# A minibinder at a strand edge of fluoroacetyl-CoA thioesterase

The starting design was a 64-residue minibinder that lay along a β-strand of its target, fluoroacetyl-CoA thioesterase from Pseudomonadota. Nothing here was measured; every structure and every effect on binding was predicted.

Target sequence: MTSDLKPGRRHLQTLRVDDTLTVPAMTPAFAGFGDMPPVFATAFMVGFIEWACIEALRPFLGSHERTVGTHVDVSHVAATPVGMTVTADVELVAVEGRKLRFKVSCRDETGPIGEGFHERAVIDHDKFMARVLAKSGQAGPSPQ

Starting design: MTNEERFRLVAAFVAALAIRYGVNLYLWVDPRDGRATYDLDVDTDDPALRRRVKRLFFEFVARV

In silico complex, binder last:
């Protein structure tokens, strides 16, 4: 992460809502969602906000660096139908070592649909994955 | 005009471009001691469409 990354870094991103971004679209993984309203899903709004934060940071990261989400505190207070465009607006408000805090909001074509905060941590990809894979670990040596 | 007021105008224009041309847009804003700087990318495989949308965007930003 370069020293040029400072509070005030901001990114805005648009997304047209289609059928793949609705609540029922999560049915392969979340079977209970099949009969839910086919509107823009909260999970995909969160993912969209995360994506906007990732893109805001991308020019400031080394080739081996990524960020991972560590906190999500966002409201989703209005439904958006398929066919509308949503907009994520994310602003870096704090840099504390490798910890990053964003103020975030989301709107559709009629007005605000959500707002809050999101935090990410800068990681070295290979070191991070080594630690994660250690959890699934080895079939360890036989217990003595 | 403040950087925040200018951002609101630019953001509204970006949303309108996305709707009009049926494309998703990416807007980066860098803080400055003076006026903030903007960059735009267009999520399309069509280079003529990308060029057209970016031209309209930068012409607008130059005026505000």
């Amino acid at each position: 992460m370069t020293s040029d990354l400072k509070p005030g870094r901001r990114h805005l991103q648009t997304l047209r809502v289609d059928d793949t971004l609705t609540v029922p679209a999560m049915t392969p993984a979340f079977a209970g969602f099949g009969d839910m309203p086919p509107v823009f899903a909260t999970a995909f709004m969160v993912g969209f906000i995360e994506w906007a934060c990732i893109e805001a940071l991308r020019p400031f990261l080394g080739s081996h660096e990524r960020t991972v989400g560590t906190h999500v505190d966002v409201s989703h207070v209005a439904a958006t139908p398929v066919g509308m465009t949503v907009t994520a607006d994310v602003e870096l408000v704090a840099v504390e070592g490798r910890k990053l805090r964003f103020k975030v909001s989301c709107r559709d074509e009629t007005g605000p649909i959500g707002e809050g905060f999101h935090e990410r941590a800068v990681i070295d990809h290979d070191k991070f994955m080594a630690r994660v894979l250690a959890k699934s670990g080895q079939a360890g040596p036989s217990p003595q | 005009m403040t950087n925040e007021e200018r951002f609101r105008l630019v953001a509204a224009f970006v949303a309108a471009l996305a709707i009009r041309y049926g494309v998703n847009l990416y807007l980066w804003v860098d803080p400055r001691d003076g006026r903030a700087t903007y960059d735009l990318d267009v999520d399309t495989d069509d280079p003529a469409l990308r060029r057209r949308v970016k031209r309209l965007f930068f012409e607008f930003v130059a005026r505000v």

The binder's first strand paired with the target through backbone hydrogen bonds, joining binder Leu25, Leu27 and Val29 to target Thr14, Leu12 and Arg10, respectively. The binder's first helix and the loops at both ends of the strand added side-chain contacts. Each variant was compared with the parent sequence, meaning the best design up to that point.

## The pairing strand and the start of the helix

L25R replaced binder Leu25, whose backbone hydrogen-bonded to target Thr14. In its presence, predicted binding appeared greatly diminished. Arg25 bonded to target Gln13 and Thr14 but lost the backbone pairing, and binder Asn24 let go of target Leu15 and Arg16. The leucine side chain probably supported the binder's own hydrophobic packing, a role ill suited to a charge.

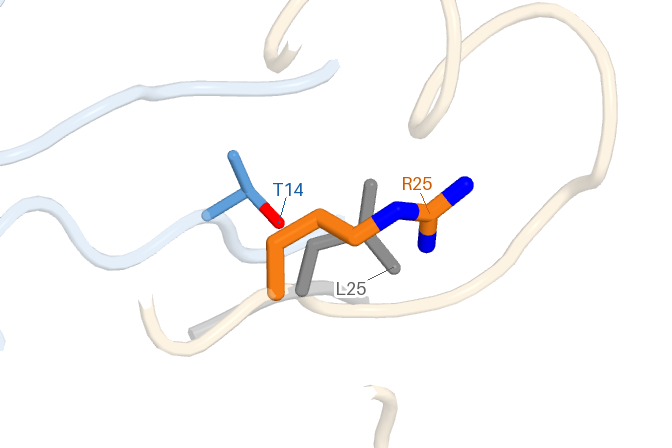
L25R beside target Thr14, with the old side chain in gray, the new one in orange and the target in blue. The close-ups each come from a single predicted structure, whose polar contacts are dashed; the text goes by what most predictions agree on, which may be fewer bonds.

L27F enlarged binder Leu27, which bonded through its backbone to target His11 and Leu12 and rested against Leu12. It left the modelled hold on the target looser. Phe27 kept those contacts, while binder Phe7 lost touch with target Leu12. The rigid ring may have crowded the space between helix and strand.

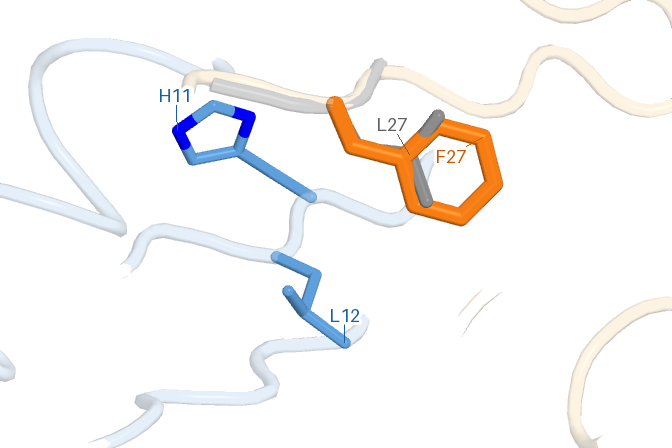
L27F with target His11 and Leu12.

W28S shortened binder Trp28, which lay against target Arg9 and His11 and hydrogen-bonded to His11 and the Glu55 backbone. With it, the binder was predicted to bind less tightly. Ser28 retained only a hydrogen bond to His11, and was presumably too small to cover that surface or reach Glu55.

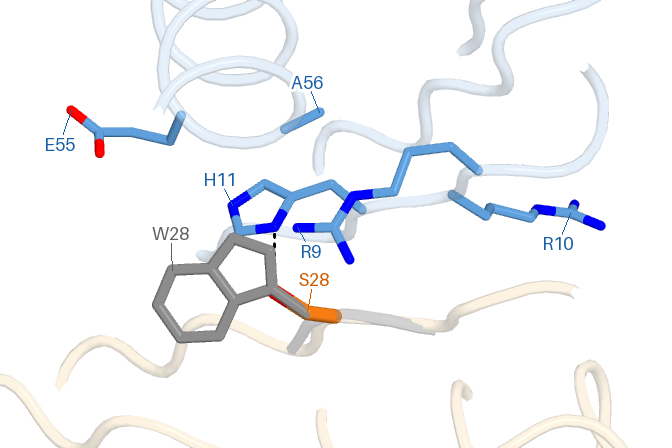
W28S with target Arg9, His11 and Glu55.

E4W changed binder Glu4, a helix residue in a salt bridge with target Arg10. The prediction was that this variant might well bind much as before. Trp4 only grazed Arg10, suggesting that the salt bridge contributed little. Binder Phe7 again left target Leu12, this time at no evident cost.

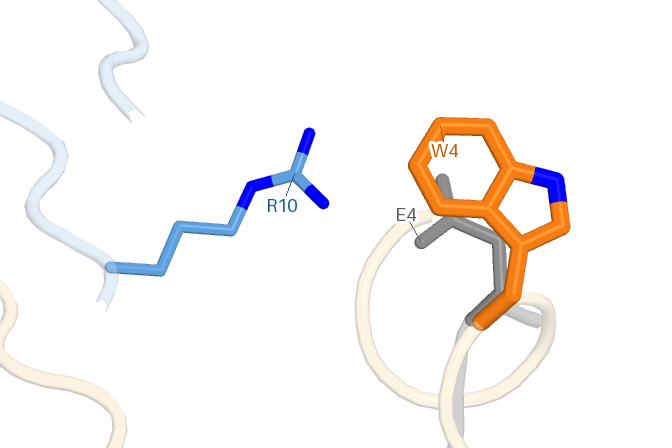
E4W with target Arg10.

Y26S removed the ring of binder Tyr26, which leaned on target His11, Gln13 and Trp51. The calculation suggested better binding. Ser26 hydrogen-bonded to target Gln13, as did the backbone of binder Leu25, and binder Val14 reached target Leu12. A small polar side chain may have let the strand settle more closely. Y26S was carried forward.

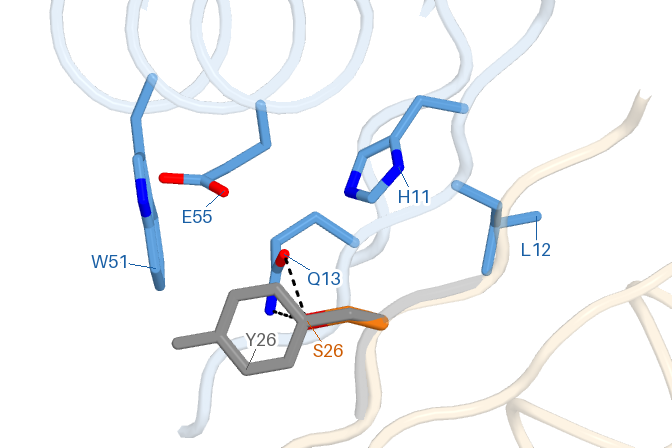
Y26S with target His11, Gln13 and Trp51.

## The loop leading into the strand

N24Y altered binder Asn24, which touched target Thr14 and Leu15 and hydrogen-bonded to the Arg16 backbone. The predicted effect, judged against the new parent sequence, was a large reduction in binding. Tyr24 lay against Leu15 and Arg16 without that hydrogen bond, which probably depended on the short reach of the asparagine amide.

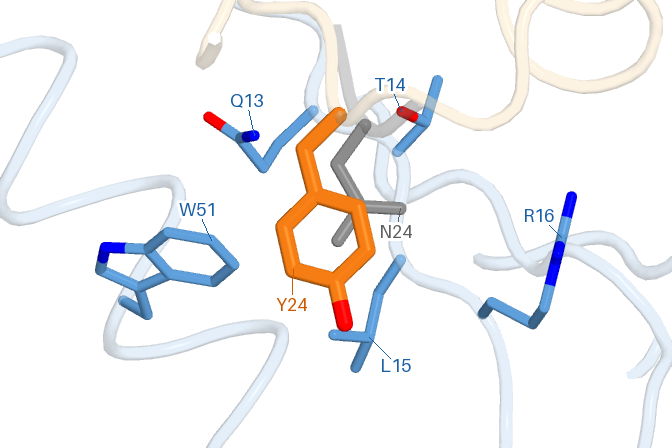
N24Y with target Thr14, Leu15 and Arg16.

N24F put a wholly nonpolar ring in place of the same amide. In its presence, computed binding appeared sharply diminished. Phe24 contacted only target Leu15. Both aromatic variants thus lacked the Thr14 contact and the Arg16 backbone bond, and added bulk apparently could not replace them.

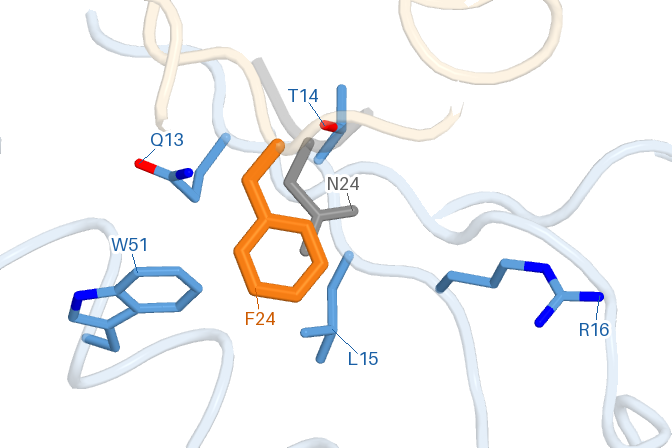
N24F with target Thr14, Leu15 and Arg16.

L25S trimmed binder Leu25, whose backbone now bonded to target Gln13 and Thr14. It left the predicted hold far looser than that of the parent sequence. Ser25 preserved all those bonds, although binder Val14 slipped off target Leu12. The likelier cause lay within the binder, in the loss of hydrophobic support for the strand.

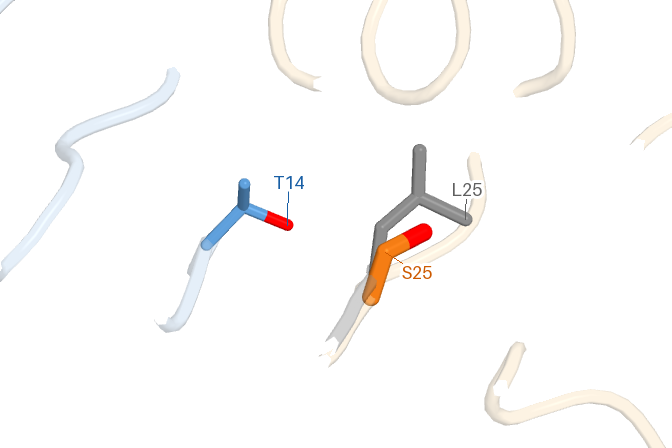
L25S with target Thr14.

## Side chains along the strand and helix

A15T and L27N were made together. Binder Ala15 had only brushed target Thr87, while Leu27 sat against target Leu12. With both, the binder appeared in the model to bind about as tightly. Thr15 stayed marginal, and Asn27 kept the backbone bonds but gave up the packing on Leu12. That packing seemed dispensable, though the pair could have hidden offsetting effects. Neither mutation was kept.

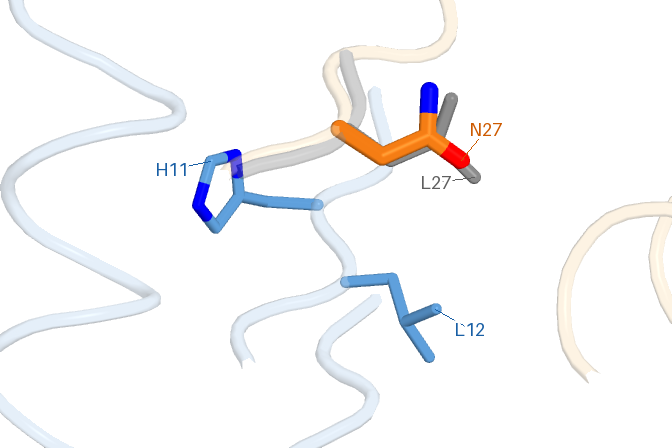
L27N with target His11 and Leu12.

F7N and L27M changed the same leucine along with binder Phe7, which contacted target Arg10, Leu12 and Asp89. This variant was expected to bind much as before. Met27 reproduced the leucine's contacts, perhaps because it could flex where phenylalanine could not. Asn7 touched only Arg10, and binder Asp30 lost its salt bridge to target Arg9. The parent sequence stood.

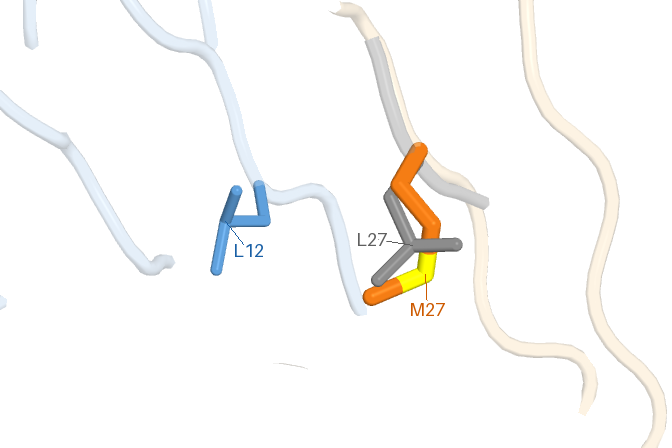
L27M with target Leu12.

L25K placed a lysine at binder Leu25, the backbone partner of target Thr14. Modelling suggested much poorer binding. Lys25 kept the backbone bonds, and binder Val14 lost target Leu12. As with arginine and serine, the result pointed to a need for a hydrophobic side chain, which the target contacts alone did not explain.

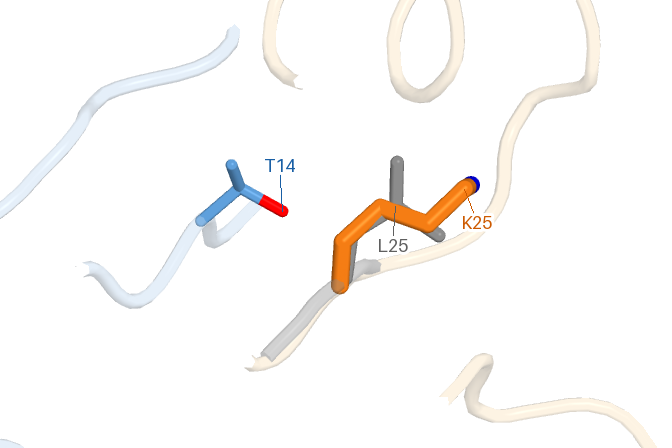
L25K with target Thr14.

V29E made binder Val29 acidic where it paired with target Arg10 and nestled against it. The computed effect on binding was a reduction. Glu29 kept the backbone pairing but lost the packing and formed no salt bridge, and binder Phe7, Val14 and Pro31 also shed contacts. A β-branched, strand-favoring valine probably held this region in place better than a complementary charge did.

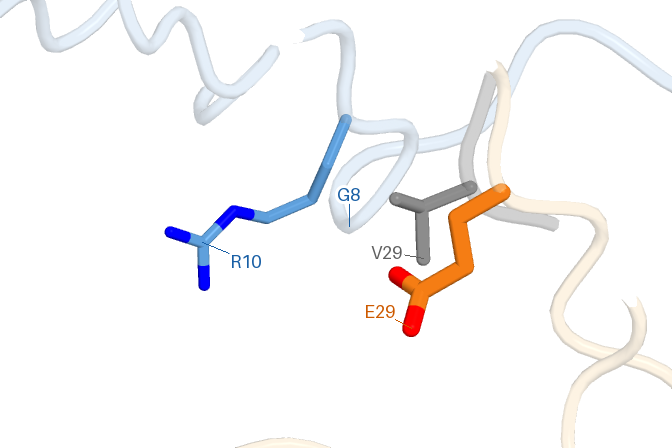
V29E with target Gly8 and Arg10.

W28L substituted leucine for binder Trp28, then engaged with target His11 and the Glu55 backbone. In its presence, predicted binding appeared diminished. Leu28 scarcely reached His11, and the hydrogen bonds were gone. Together with W28S, this implied that the site suited the indole's combination of a broad face and a hydrogen-bond donor.

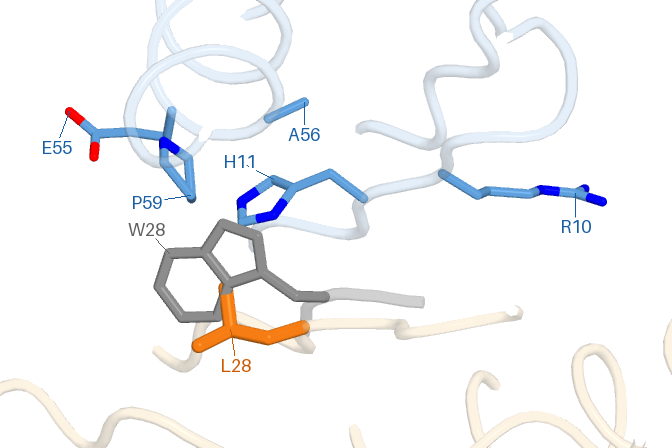
W28L with target His11, Glu55, Ala56 and Pro59.

## The helix face

A18S and D39L came as a pair. Binder Ala18 rested on target Thr14, whereas Asp39, in the binder's second strand, had no lasting contact with the target. The pair left the modelled hold tighter. Ser18 stayed against Thr14 and added a hydrogen bond to it, and binder Ile19 gained target Thr85. Leu39 still made no regular contact. The new bond was a plausible cause, but Leu39 might have steadied the fold, so neither could take sole credit. Both were carried forward.

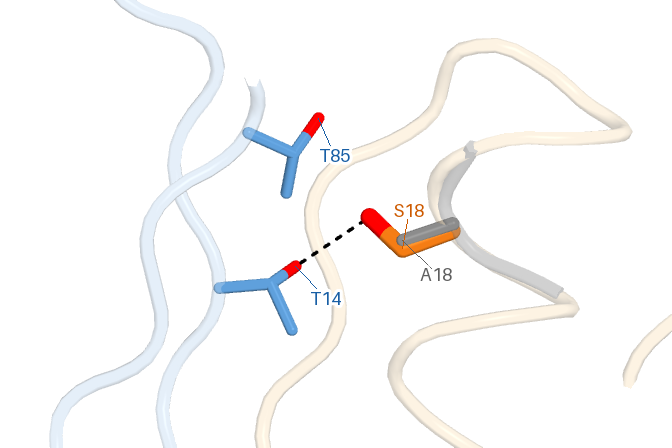
A18S with target Thr14 and Thr85.

F7L removed the ring of binder Phe7 from its place against target Arg10, Leu12 and Asp89. With it, the binder was predicted to bind about as tightly as the updated parent sequence. Leu7 touched only Arg10, so the phenyl ring's other contacts had apparently been worth little. The mutation was not kept.

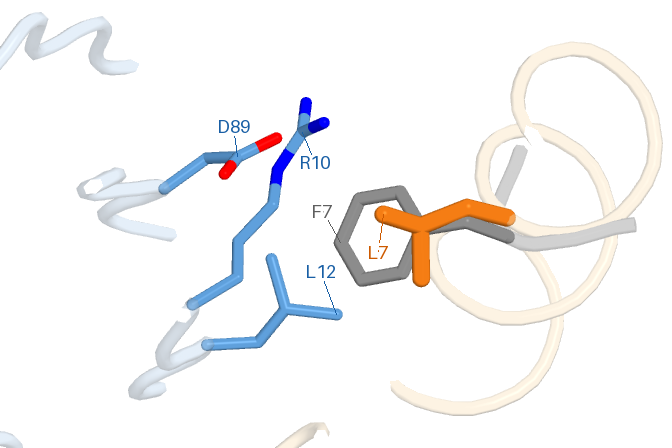
F7L with target Arg10, Leu12 and Asp89.

F7H offered those same target residues an imidazole instead. By prediction, this binder might well bind more avidly. His7 preserved the phenylalanine's contacts and added a hydrogen bond to target Asp89. A polar ring probably suited this partly charged patch better. Binder Val14 lost target Leu12 here too, making that contact a doubtful explanation for earlier declines. F7H joined the parent sequence.

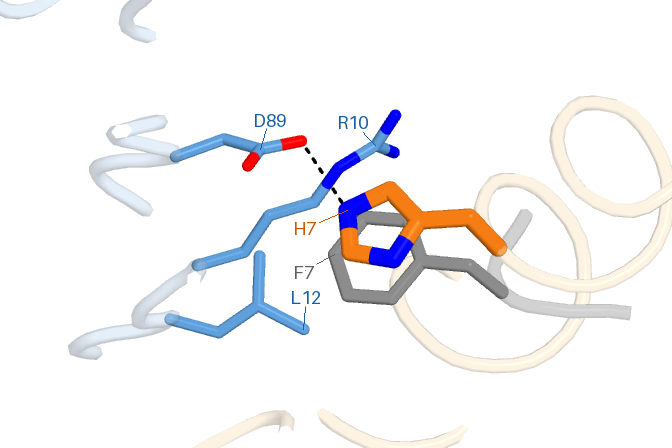
F7H with target Arg10, Leu12 and Asp89.

## The loop after the strand

P31S replaced binder Pro31, which by then lay against target Gly8 and Arg9. The calculation suggested essentially unchanged binding. Ser31 just skimmed Gly8, and binder Trp28 traded target Ala56 and Pro59 for Arg9. The proline's contacts seemed peripheral, and the parent sequence stood.

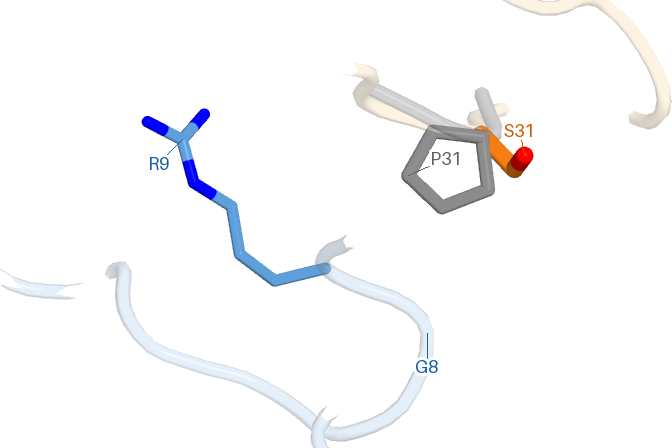
P31S with target Gly8 and Arg9.

P31I set a branched hydrophobic residue at the same spot beside target Gly8 and Arg9. Its predicted effect was neutral. Ile31 hardly met Gly8, and binder Trp28 lost target Ala56 and Pro59. The position appeared tolerant of quite different side chains, and proline was retained.

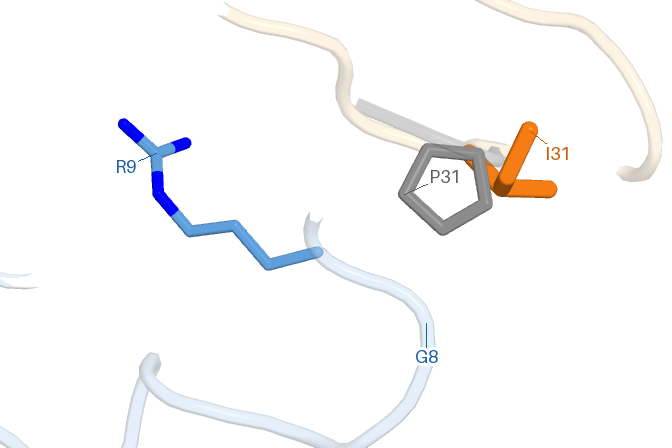
P31I with target Gly8 and Arg9.

## The whole interface

The best design carried F7H, A18S, Y26S and D39L. It was predicted to bind far better than the starting design, and its interface was modelled with confidence.

Final design: MTNEERHRLVAAFVAALSIRYGVNLSLWVDPRDGRATYLLDVDTDDPALRRRVKRLFFEFVARV

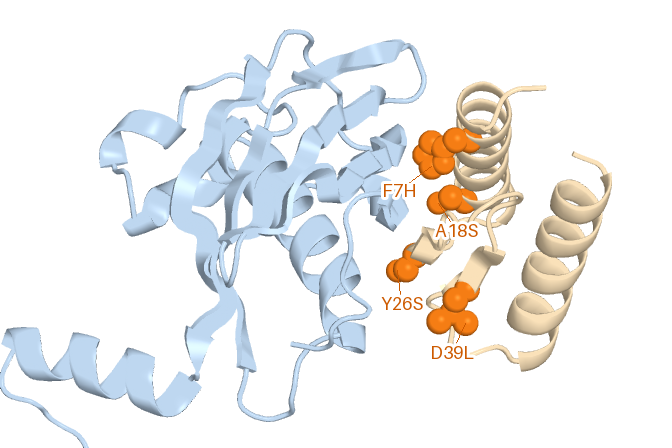
The final complex, with the target in pale blue, the binder in pale orange and the side chains that differ from the start as orange spheres.

The predictions favored a binder strand paired with the target from Arg10 to Thr14. Its most sensitive positions were binder Asn24, whose amide reached the target Arg16 backbone, and binder Leu25, which seemed to need hydrophobic bulk. Further along, they favored a small polar Ser26 facing target Gln13, Trp28 spanning target His11 and Glu55, and Val29 against target Arg10. On the binder's helix, they preferred His7 bonding to target Asp89 and, tested only alongside Leu39, Ser18 bonding to target Thr14.

Binder positions 4 and 31 tolerated the changes tried, and position 27 accepted methionine or asparagine within double mutations. The predictions argued against aromatic rings at 24, charged or small polar residues at 25, phenylalanine at 27, smaller side chains at 28 and glutamate at 29.